Reading an antibody interface on a RidA family protein, one round of mutations at a time

The surface in question belongs to a RidA family protein from Pseudomonadota, a family best known for clearing reactive enamine and imine intermediates. The antibody covers a helix face carrying acids, an arginine and some greasy residues, plus nearby loops, one of them rich in glycine and aspartate. The heavy chain (HC) sits mostly on the helices and the light chain (LC) mostly on the loops. Everything said here about structure and binding is a model's reasonable guess, not a laboratory measurement.

Target: MSDIQYVETSPRYSKAVIHGDTVYLAGQVADDPGGTVQDQMRQILAQIDALLARCGTDKSRLLSAMVLLKDMRDLEAINPLWDAWVVPGRAPTRTPSEARLALPGYLVEVQVTAAR
Starting antibody, heavy then light variable domain: VH: QVQLQQSDAELVKPGASVKISCKASGYISGYTSMHWVKQKPEQGLEWIGYIFPSDGDTKYNEKFKGKATLTADKSSSTAYMQLNSLTSEDSAVYFCKMGFSDYWGQGTTLTVSS VL: DIVMTQSQKFMSTSLGNRVSVTCKASQNIYKFLAWFQQKPGQSPKTLIYSTSFKYSGVPDRFTGSGSGTDFTLTINNVQSEDLAEYFCQQTLNLPLTFGGGTKLEIK

Predicted complex (target, then binder):
């Protein structure tokens, strides 16, 4: 029996995968991307909180984060939201980068891994 | 498990204002949004707007700007929608819905009677 | 505003049948489509988000598909408790907009 668990799965991909003590989240994009980059980032961080909880963990156990921005100049706009969200002393590794995201409405995407 | 409890049905006169509440038993995240939706009998659903209770930031359907005002009280986990200058067109059931979730309030029926 | 059209206002079927509720967007909304179920006298319930992702507790007999402008909610092996109105909603642009609904009657 495989110890791999799949969370919120569609034919193309899963929102989260659990293998052993490690949780892998798909890159999170806002469900409602019509707002500002801050609106999108708030939604993404809330989605991560919910998915980590569904996987039996939380943001105090984050390992790594990749922050993808359509426009790198938006990093300053979303950093205050990130800083208020992370647990003091427990911030994950973080790589911010500029990227052409999968759909034109997306301004930001965040992928994380966490310990279980 | 999150539950959203809305305030009781309201019967009001034209021109009045009403404030509908939506109390959450807890938020999934500090950045959870709260949406508001209008449903008239035998008609479709209309999205009014959303609020982020964390900092009070809002977005509105342009149709409802000036009609609806969304606020939130973080300490009580309660979101509010105030409707102003009521007319018979505002008679409807109003729902709150937590963003990125399947949690809906039970609805609040507003009747504006001349 | 993006207009969402559910061309069938009413559908009638029998227990155990397969039914498809369709939804058409006035422009490309990619995968930004949710489905809701509203039983008589109740609040809506979210079934599906992002075209095909099901919320916890949604029976396997419900599936969502489509992309672009044409989307489908499929209910296999229809049960008596599936008596409801079904709404689609686009989530790409503000304002978020709903289809007009499809009422499913079960004989």
């Amino acid at each position: 029996m495989s110890d791999i668990q799949y969370v919120e799965t569609s034919p193309r991909y899963s929102k989260a995968v659990i293998h052993g003590d490690t949780v892998y989240l798909a890159g999170q994009v806002a469900d409602d991307p019509g707002g500002t980059v801050q609106d999108q980032m708030r939604q993404i961080l809330a989605q991560i909180d919910a998915l980590l909880a569904r996987c039996g963990t939380d943001k105090s156990r984050l390992l790594s984060a990749m922050v993808l921005l359509k426009d790198m100049r938006d990093l300053e706009a979303i950093n205050p939201l990130w800083d208020a969200w992370v647990v003091p002393g427990r911030a994950p590794t973080r790589t911010p980068s500029e990227a052409r995201l999968a759909l034109p409405g997306y301004l930001v995407e965040v992928q994380v891994t966490a310990a279980r | 498990q999150v539950q959203l409890q809305q305030s009781d049905a309201e019967l009001v006169k034209p021109g009045a204002s009403v404030k509908i509440s939506c109390k959450a038993s807890g938020y999934i995240s500090g950045y959870t949004s709260m949406h508001w939706v209008k449903q008239k009998p035998e008609q479709g659903l209309e999205w009014i707007g959303y609020i982020f209770p964390s900092d009070g930031d809002t977005k509105y359907n342009e149709k409802f700007k000036g009609k609806a005002t969304l606020t939130a009280d973080k300490s009580s986990s309660t979101a509010y929608m105030q409707l102003n200058s009521l007319t018979s067109e505002d008679s409807a059931v109003y729902f709150c819905k937590m963003g990125f979730s399947d949690y809906w309030g039970q609805g609040t029926t507003l009747t504006v009677s001349s | 505003d993006i207009v969402m059209t559910q061309s069938q206002k009413f559908m009638s079927t029998s227990l155990g049948n397969r039914v498809s509720v369709t939804c058409k967007a006035s422009q490309n909304i990619y995968k930004f489509l949710a489905w809701f179920q509203q039983k008589p006298g109740q609040s809506p319930k979210t079934l599906i988000y992002s075209t095909s992702f099901k919320y916890s507790g949604v029976p396997d007999r419900f599936t969502g598909s489509g992309s672009g402008t044409d989307f489908t909610l499929t209910i296999n092996n229809v049960q008596s408790e599936d008596l409801a109105e079904y709404f689609c909603q686009q989530t790409l642009n503000l304002p978020l907009t709903f289809g007009g609904g499809t009422k499913l009657e079960i004989k």

Residues are numbered sequentially along each chain. In the starting model, HC Tyr31 lies among target Arg42, Leu45, Leu81 and Trp85, while HC Phe52 covers target Asp39, Arg42 and Gln43. HC Asp55 and Asp57 pair with target Arg42, and HC Lys59 pairs with target Asp39. On the light chain, Tyr30, Lys31 and Phe32 meet target Leu103 and its neighbors, and Leu94 rests on target Gly34. Each round below changed the best design so far.

Round 1 put histidine in place of HC Asp57 and phenylalanine in place of LC Tyr30. Of the two, the best design so far and this variant, the better predicted binder was clearly the best design so far, which stayed. HC Asp57 had formed a salt bridge with target Arg42, though close to the like-charged target Asp39. The histidine hydrogen-bonded to Asp39 and only packed against Arg42. Losing the acid opposite the arginine may explain the drop; LC Phe30 kept its contacts with target Leu103 and Pro104.

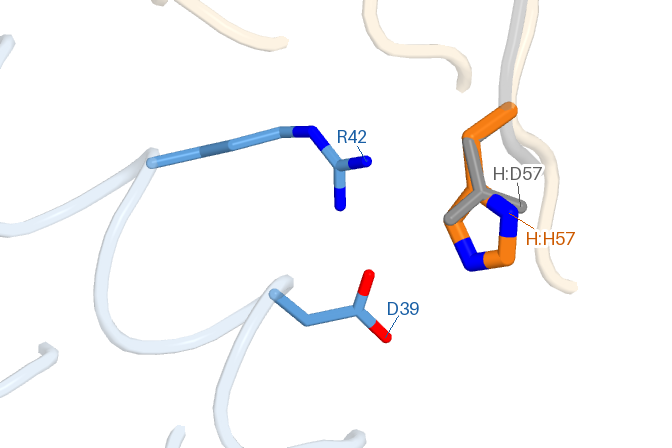
Histidine in place of HC Asp57 (orange, with the old side chain gray), near target Asp39 and Arg42 (blue). Dashes in these pictures mark polar contacts in a single prediction; the text goes by what most predictions agree on, which may be fewer bonds.

Round 2 brought threonine in place of HC Ser29, arginine in place of HC Lys59 and methionine in place of LC Phe53. The computed result was a large loss of affinity, and none was kept. Ser29 had hydrogen-bonded to target Asp49, Lys59 had bridged to target Asp39, and Phe53 had covered target Tyr13 and Lys15. The model could not place the variant with confidence, so its new contacts are unknown. Arginine keeps the positive charge, so charge alone doesn't account for the result.

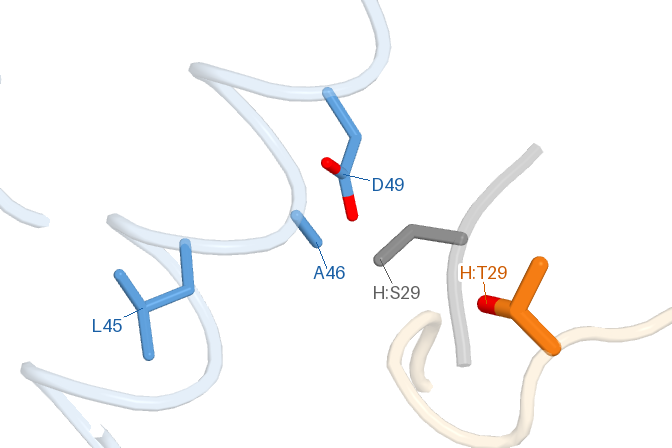
Threonine in place of HC Ser29, laid onto the earlier design's pose, near target Leu45, Ala46 and Asp49.

Round 3 tried threonine in place of HC Ser29 again, now with glycine in place of HC Ser54 and leucine in place of HC Asp57. It would seem that this trio leaves affinity for the target much lower, by prediction, so the best design so far was unchanged. Ser54 had only grazed target Arg42, whereas Asp57 had held it by charge. Leucine cannot form that salt bridge, a likely contributor, but the variant had no trustworthy pose to check.

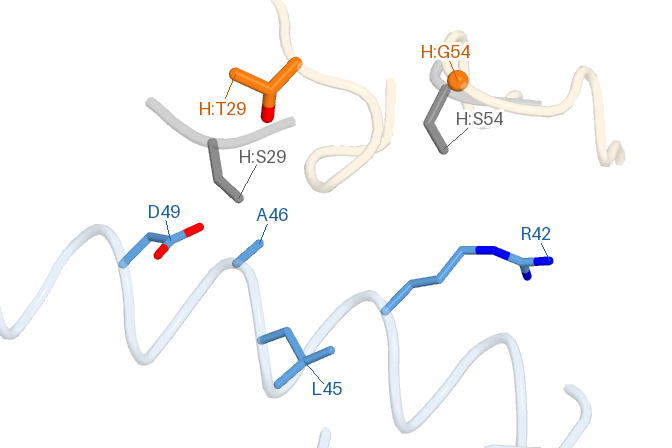
Threonine in place of HC Ser29 and glycine in place of HC Ser54, laid onto the earlier design's pose, near target Arg42, Leu45, Ala46 and Asp49.

Round 4 placed glutamate at HC Tyr31, valine at HC His35 and tryptophan at HC Phe52. Predicted affinity went down sharply, and the mutations were dropped. Tyr31 had packed among target Leu45, Leu81 and Trp85, with its side chain hydrogen-bonding to the backbone of Leu81. A charged glutamate probably suits that greasy pocket poorly. His35 had made only slight contact with target Asp32, and the model gave no reliable view of the replacements.

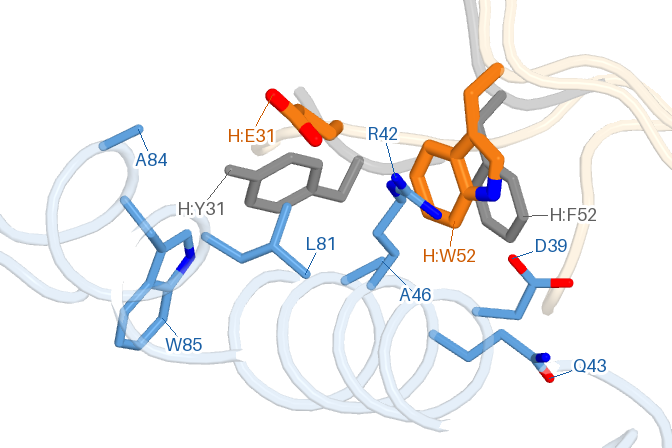
Glutamate in place of HC Tyr31 and tryptophan in place of HC Phe52, laid onto the earlier design's pose, near target Asp39, Arg42, Leu81 and Trp85.

Round 5 combined glutamine in place of HC Thr32, valine in place of HC Ser54 and threonine in place of HC Phe100. Of the two designs, the better predicted binder was the variant, and all three mutations were carried forward. Gln32 still only brushed target Ala46, and Val54 only brushed target Arg42. Phe100 had packed on target Asp31 and Gln47; the smaller Thr100 kept just Gln47. These contacts don't explain the gain, and nothing here separates the three.

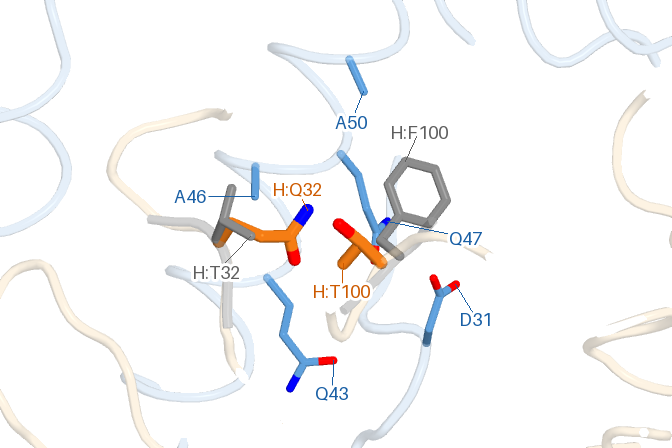
Threonine in place of HC Phe100 and glutamine in place of HC Thr32, near target Asp31, Gln43, Ala46 and Gln47.

Round 6 paired phenylalanine in place of HC Tyr31 with threonine in place of LC Leu92. Predicted affinity stayed about the same, so the best design so far was retained. Phe31 gave up the hydrogen bond to the backbone of target Leu81 but kept the packing on Arg42, Leu45, Ala46, Leu81 and Trp85, and added Ala84. LC Leu92 had shared a backbone-to-backbone hydrogen bond with target Gly34; Thr92 only skimmed Pro33 and Gly34. Preserved aromatic packing may have offset the lost hydrogen bonds.

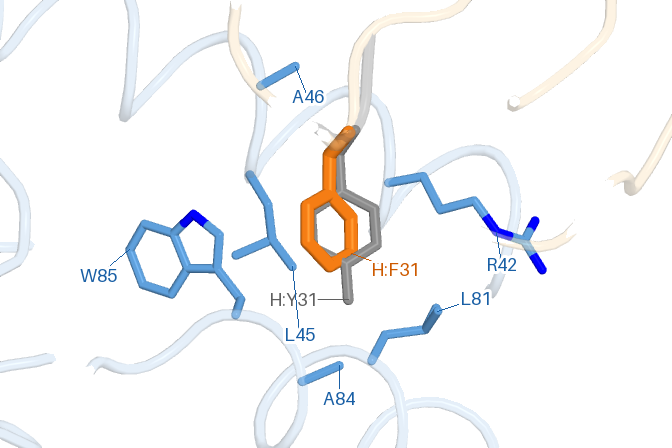
Phenylalanine in place of HC Tyr31, near target Arg42, Leu45, Leu81, Ala84 and Trp85.

Round 7 set tyrosine in place of HC Phe52 and glutamine in place of LC Asn93. The outcome was a large predicted loss of affinity, and neither mutation was kept. Phe52 had packed on target Asp39, Arg42 and Gln43, while Asn93 had made only marginal contact with target Gly34. Tyrosine is also aromatic but adds a polar hydroxyl, which may fit less well here. With no dependable pose for the variant, that remains a guess.

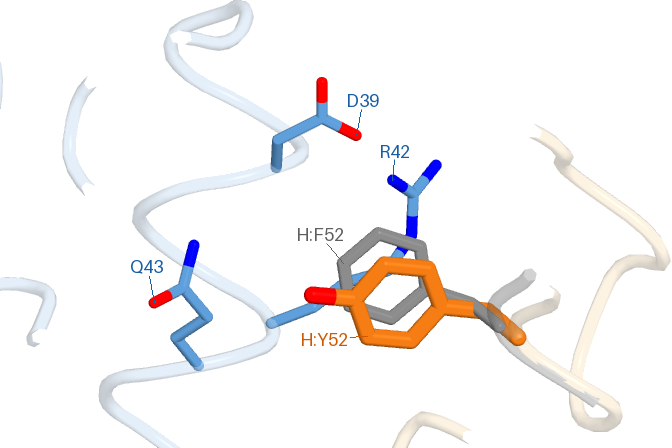
Tyrosine in place of HC Phe52, near target Asp39, Arg42 and Gln43.

Round 8 introduced asparagine in place of HC Tyr50, tyrosine in place of HC Gly99 and valine in place of LC Lys31. It would seem that the combination leaves affinity much lower, by prediction, and it was set aside. Tyr99 gained hydrogen bonds to target Gln43 and the backbone of Asp31, as well as packing on Asp32. Asn50, however, had no steady contact, where Tyr50 had packed on and hydrogen-bonded to target Asp39. The shorter side chain may be the cost that mattered.

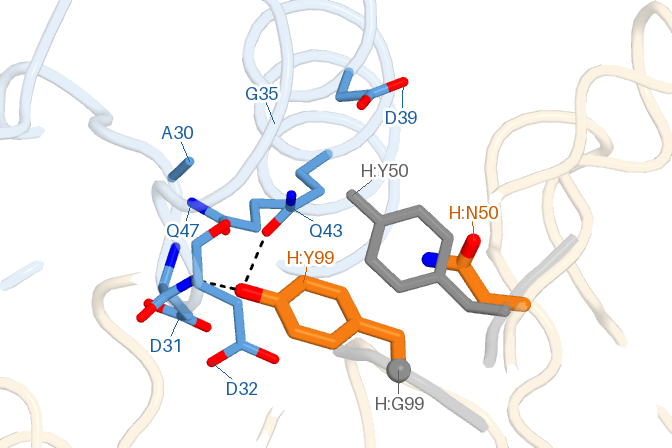
Tyrosine in place of HC Gly99 and asparagine in place of HC Tyr50, near target Asp31, Asp32, Asp39 and Gln43.

Round 9 changed HC Ser29 to glycine, HC Tyr50 to arginine and HC Asp55 to asparagine. Predicted affinity went down by a wide margin, leaving the best design so far in place. Ser29 had bonded to target Asp49, Tyr50 to target Asp39, and Asp55 had bridged to target Arg42. Asparagine has no charge with which to hold that arginine, a plausible part of the loss. The variant's own pose was too uncertain to read.

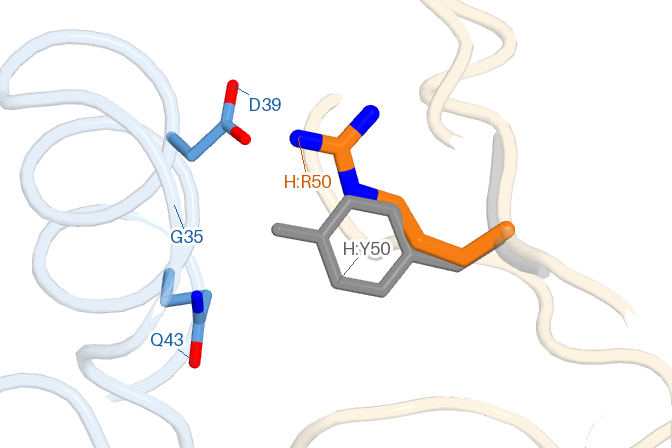
Arginine in place of HC Tyr50, laid onto the earlier design's pose, near target Gly35, Asp39 and Gln43.

Round 10 put aspartate in place of HC Ser29, glycine in place of HC Asp55 and aspartate in place of HC Thr100. Of the pair, the best design so far was the far better predicted binder, so nothing changed. Ser29 had hydrogen-bonded to target Asp49, where a new acid would probably be repelled. Asp55 had bridged to target Arg42 and Thr100 had packed on target Gln47, but the model offered no firm replacement contacts.

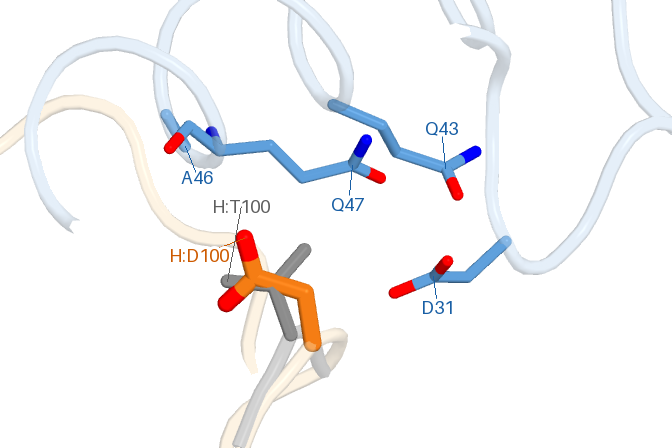
Aspartate in place of HC Thr100, laid onto the earlier design's pose, near target Asp31, Gln43, Ala46 and Gln47.

Round 11 tested tryptophan in place of HC Phe52, asparagine in place of HC Lys59 and tyrosine in place of HC Gly99. A large loss of affinity was predicted, and all three were discarded. Lys59 had packed on and bridged to target Asp39; neutral asparagine cannot keep that charge pairing, which may have hurt. Phe52 had covered Asp39, Arg42 and Gln43, while Gly99 had no steady contact. How the new side chains sit is unclear.

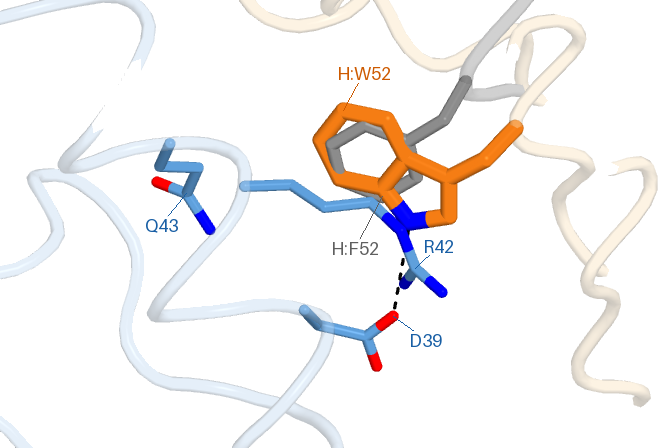
Tryptophan in place of HC Phe52, near target Asp39, Arg42 and Gln43.

Round 12 brought aspartate in place of HC Gly30 and lysine in place of HC Phe52. It would seem that the two together leave affinity far lower, by prediction, and the best design so far stood. Gly30 had touched nothing steadily. Phe52 had packed on target Arg42 along with Asp39 and Gln43, and a lysine there would bring positive charge toward that arginine, a likely problem. The variant could not be modelled with confidence.

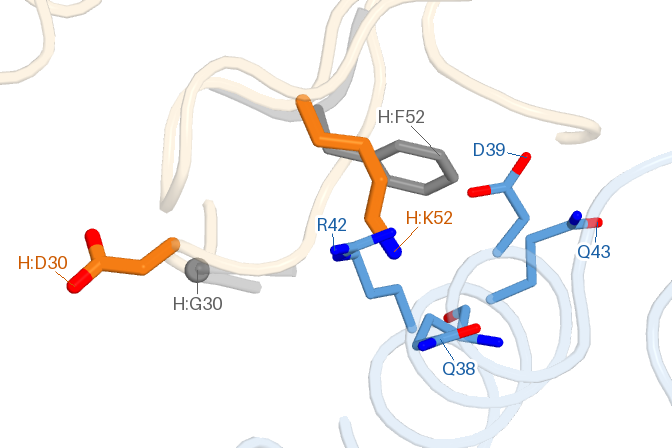
Lysine in place of HC Phe52 and aspartate in place of HC Gly30, laid onto the earlier design's pose, near target Asp39, Arg42 and Gln43.

Round 13 joined phenylalanine in place of HC Tyr31 to asparagine in place of LC Leu92. Predicted affinity went up, and both mutations were carried forward. Phe31 made the same contacts as in round 6, so asparagine rather than threonine at LC 92 separates the two results. Asn92 itself only grazed target Pro33 and Gly34. Nearby, LC Thr91 gained a hydrogen bond to target Asp32 and LC Tyr49 one to target Lys15, while LC Phe53 lost its packing on target Ser10, Tyr13 and Lys15. The new polar contacts may outweigh that loss.

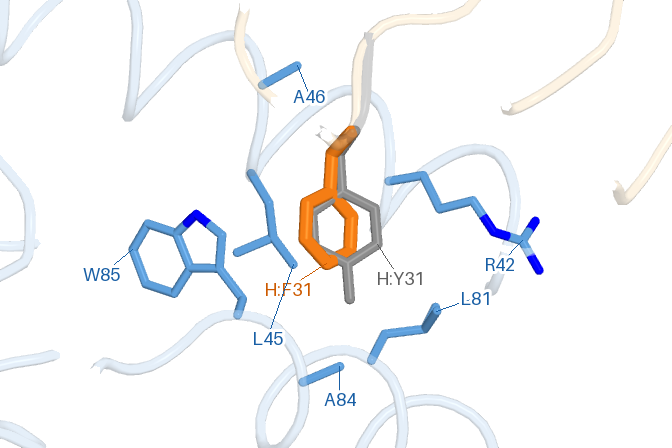
Phenylalanine in place of HC Tyr31, near target Arg42, Leu45, Leu81, Ala84 and Trp85.

Round 14 placed isoleucine at HC Asp55, lysine at HC Thr100 and glutamate at LC Leu94. The computed change was a large loss of affinity, and the set was rejected. Asp55 had bridged to target Arg42, Thr100 had packed on target Asp31, and Leu94 had rested on target Gly34 and Gly35. Isoleucine removes the charge facing Arg42, one probable reason. No confident placement was available for the new side chains.

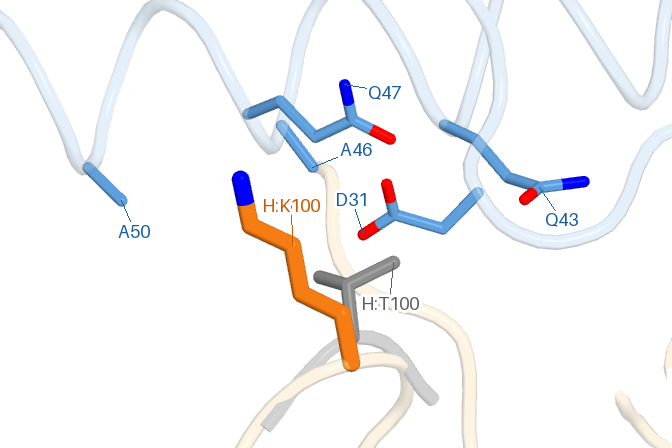
Lysine in place of HC Thr100, laid onto the earlier design's pose, near target Asp31, Gln43, Ala46 and Gln47.

Round 15 combined proline in place of HC Gly30, serine in place of LC Thr91 and glutamine in place of LC Leu96. Of the two, the variant was the better predicted binder, and it became the best design so far. Ser91 kept the hydrogen bond to and packing on target Asp32, Gln96 just reached the same aspartate, and Pro30 had no steady contact, like the glycine before it. So little changed at the interface that the contacts don't explain the gain.

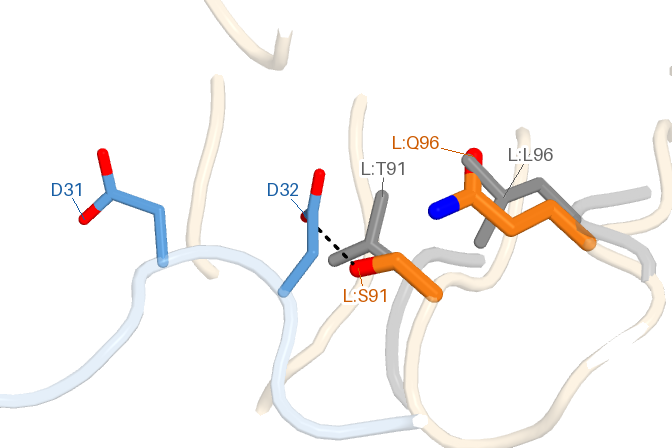
Serine in place of LC Thr91 and glutamine in place of LC Leu96, near target Asp31 and Asp32.

Round 16 tried tryptophan in place of HC Tyr50, methionine in place of LC Leu94 and arginine in place of LC Gln96. Predicted affinity went down heavily, and the mutations were not kept. Arg96 gained a salt bridge with target Asp32, yet that was not enough. Trp50 packed on target Asp39 and Gln43 but lost tyrosine's hydrogen bond to Asp39, and Met94 held target Gly34 only loosely. The missing hydrogen bond may be part of the cost.

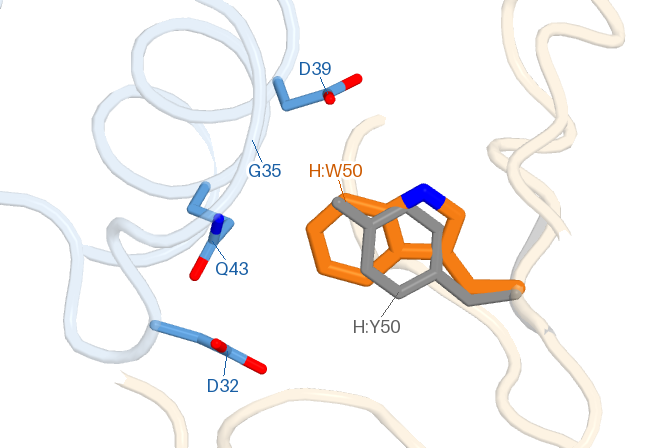
Tryptophan in place of HC Tyr50, near target Asp32, Gly35, Asp39 and Gln43.

Round 17 set tryptophan in place of HC Phe31 and tyrosine in place of both HC Asp55 and HC Asp57. It would seem that this leaves affinity much lower, by prediction, so the variant was dropped. Phe31 had fitted among target Leu45, Leu81, Ala84 and Trp85, and both aspartates had bridged to target Arg42. Removing two negative charges from around that arginine is the likeliest trouble, though the new pose was not reliable.

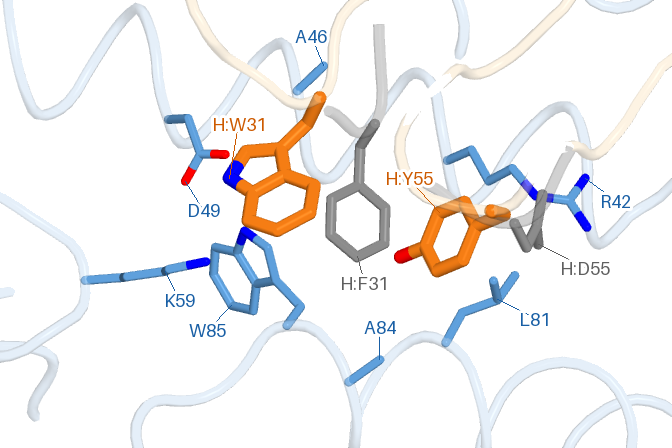
Tryptophan in place of HC Phe31 and tyrosine in place of HC Asp55, laid onto the earlier design's pose, near target Arg42, Asp49, Leu81 and Trp85.

The overall best was therefore the design from round 15, predicted to bind far better than the start. It carries Pro30, Phe31, Gln32, Val54 and Thr100 on the heavy chain, and Ser91, Asn92 and Gln96 on the light chain.

Final design, heavy then light variable domain: VH: QVQLQQSDAELVKPGASVKISCKASGYISPFQSMHWVKQKPEQGLEWIGYIFPVDGDTKYNEKFKGKATLTADKSSSTAYMQLNSLTSEDSAVYFCKMGTSDYWGQGTTLTVSS VL: DIVMTQSQKFMSTSLGNRVSVTCKASQNIYKFLAWFQQKPGQSPKTLIYSTSFKYSGVPDRFTGSGSGTDFTLTINNVQSEDLAEYFCQQSNNLPQTFGGGTKLEIK

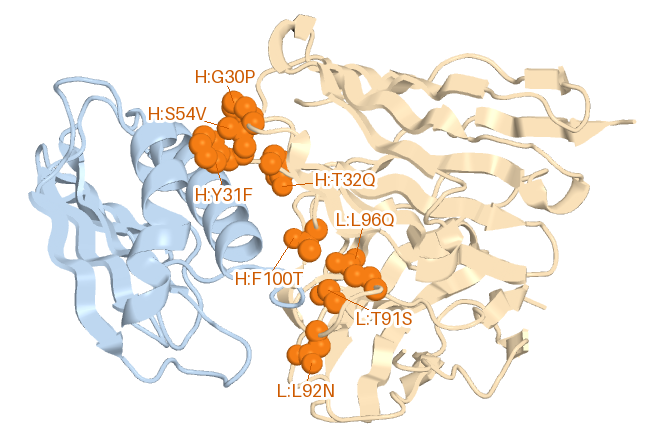
The whole final complex, with the target pale blue, the binder pale orange and the side chains that differ from the start shown as orange spheres.

What does this target want from a binder? The predictions favor a heavy chain that matches the helix's charges. Aspartates at HC 55 and 57 face target Arg42, and every variant that replaced either fared far worse. Lysine at HC 59 answers target Asp39; even arginine was in a losing set. Tyrosine at HC 50 serves the same aspartate with a hydrogen bond, and asparagine, arginine and tryptophan all appeared in losing combinations.

The greasy pocket around target Leu45, Leu81 and Trp85 favors a phenylalanine or tyrosine at HC 31, while glutamate and tryptophan came with losses. Phenylalanine at HC 52 looks worth keeping, since tryptophan, tyrosine and lysine never appeared in a winning set. Small, polar serine at HC 29 suits target Asp49, and threonine at HC 100 sat in a winning set where aspartate and lysine did not.

On the light chain, a small hydroxyl side chain at LC 91 suits target Asp32, leucine at LC 94 suits the glycines, and asparagine at LC 92 was favored over threonine. The things to avoid are acids beside target Asp49, lost charges opposite Arg42 or Asp39, and trust in a new contact by itself: added bonds at HC 99 and LC 96 came with large predicted losses. Because mutations always arrived in groups, most of these lessons are leanings, not proofs.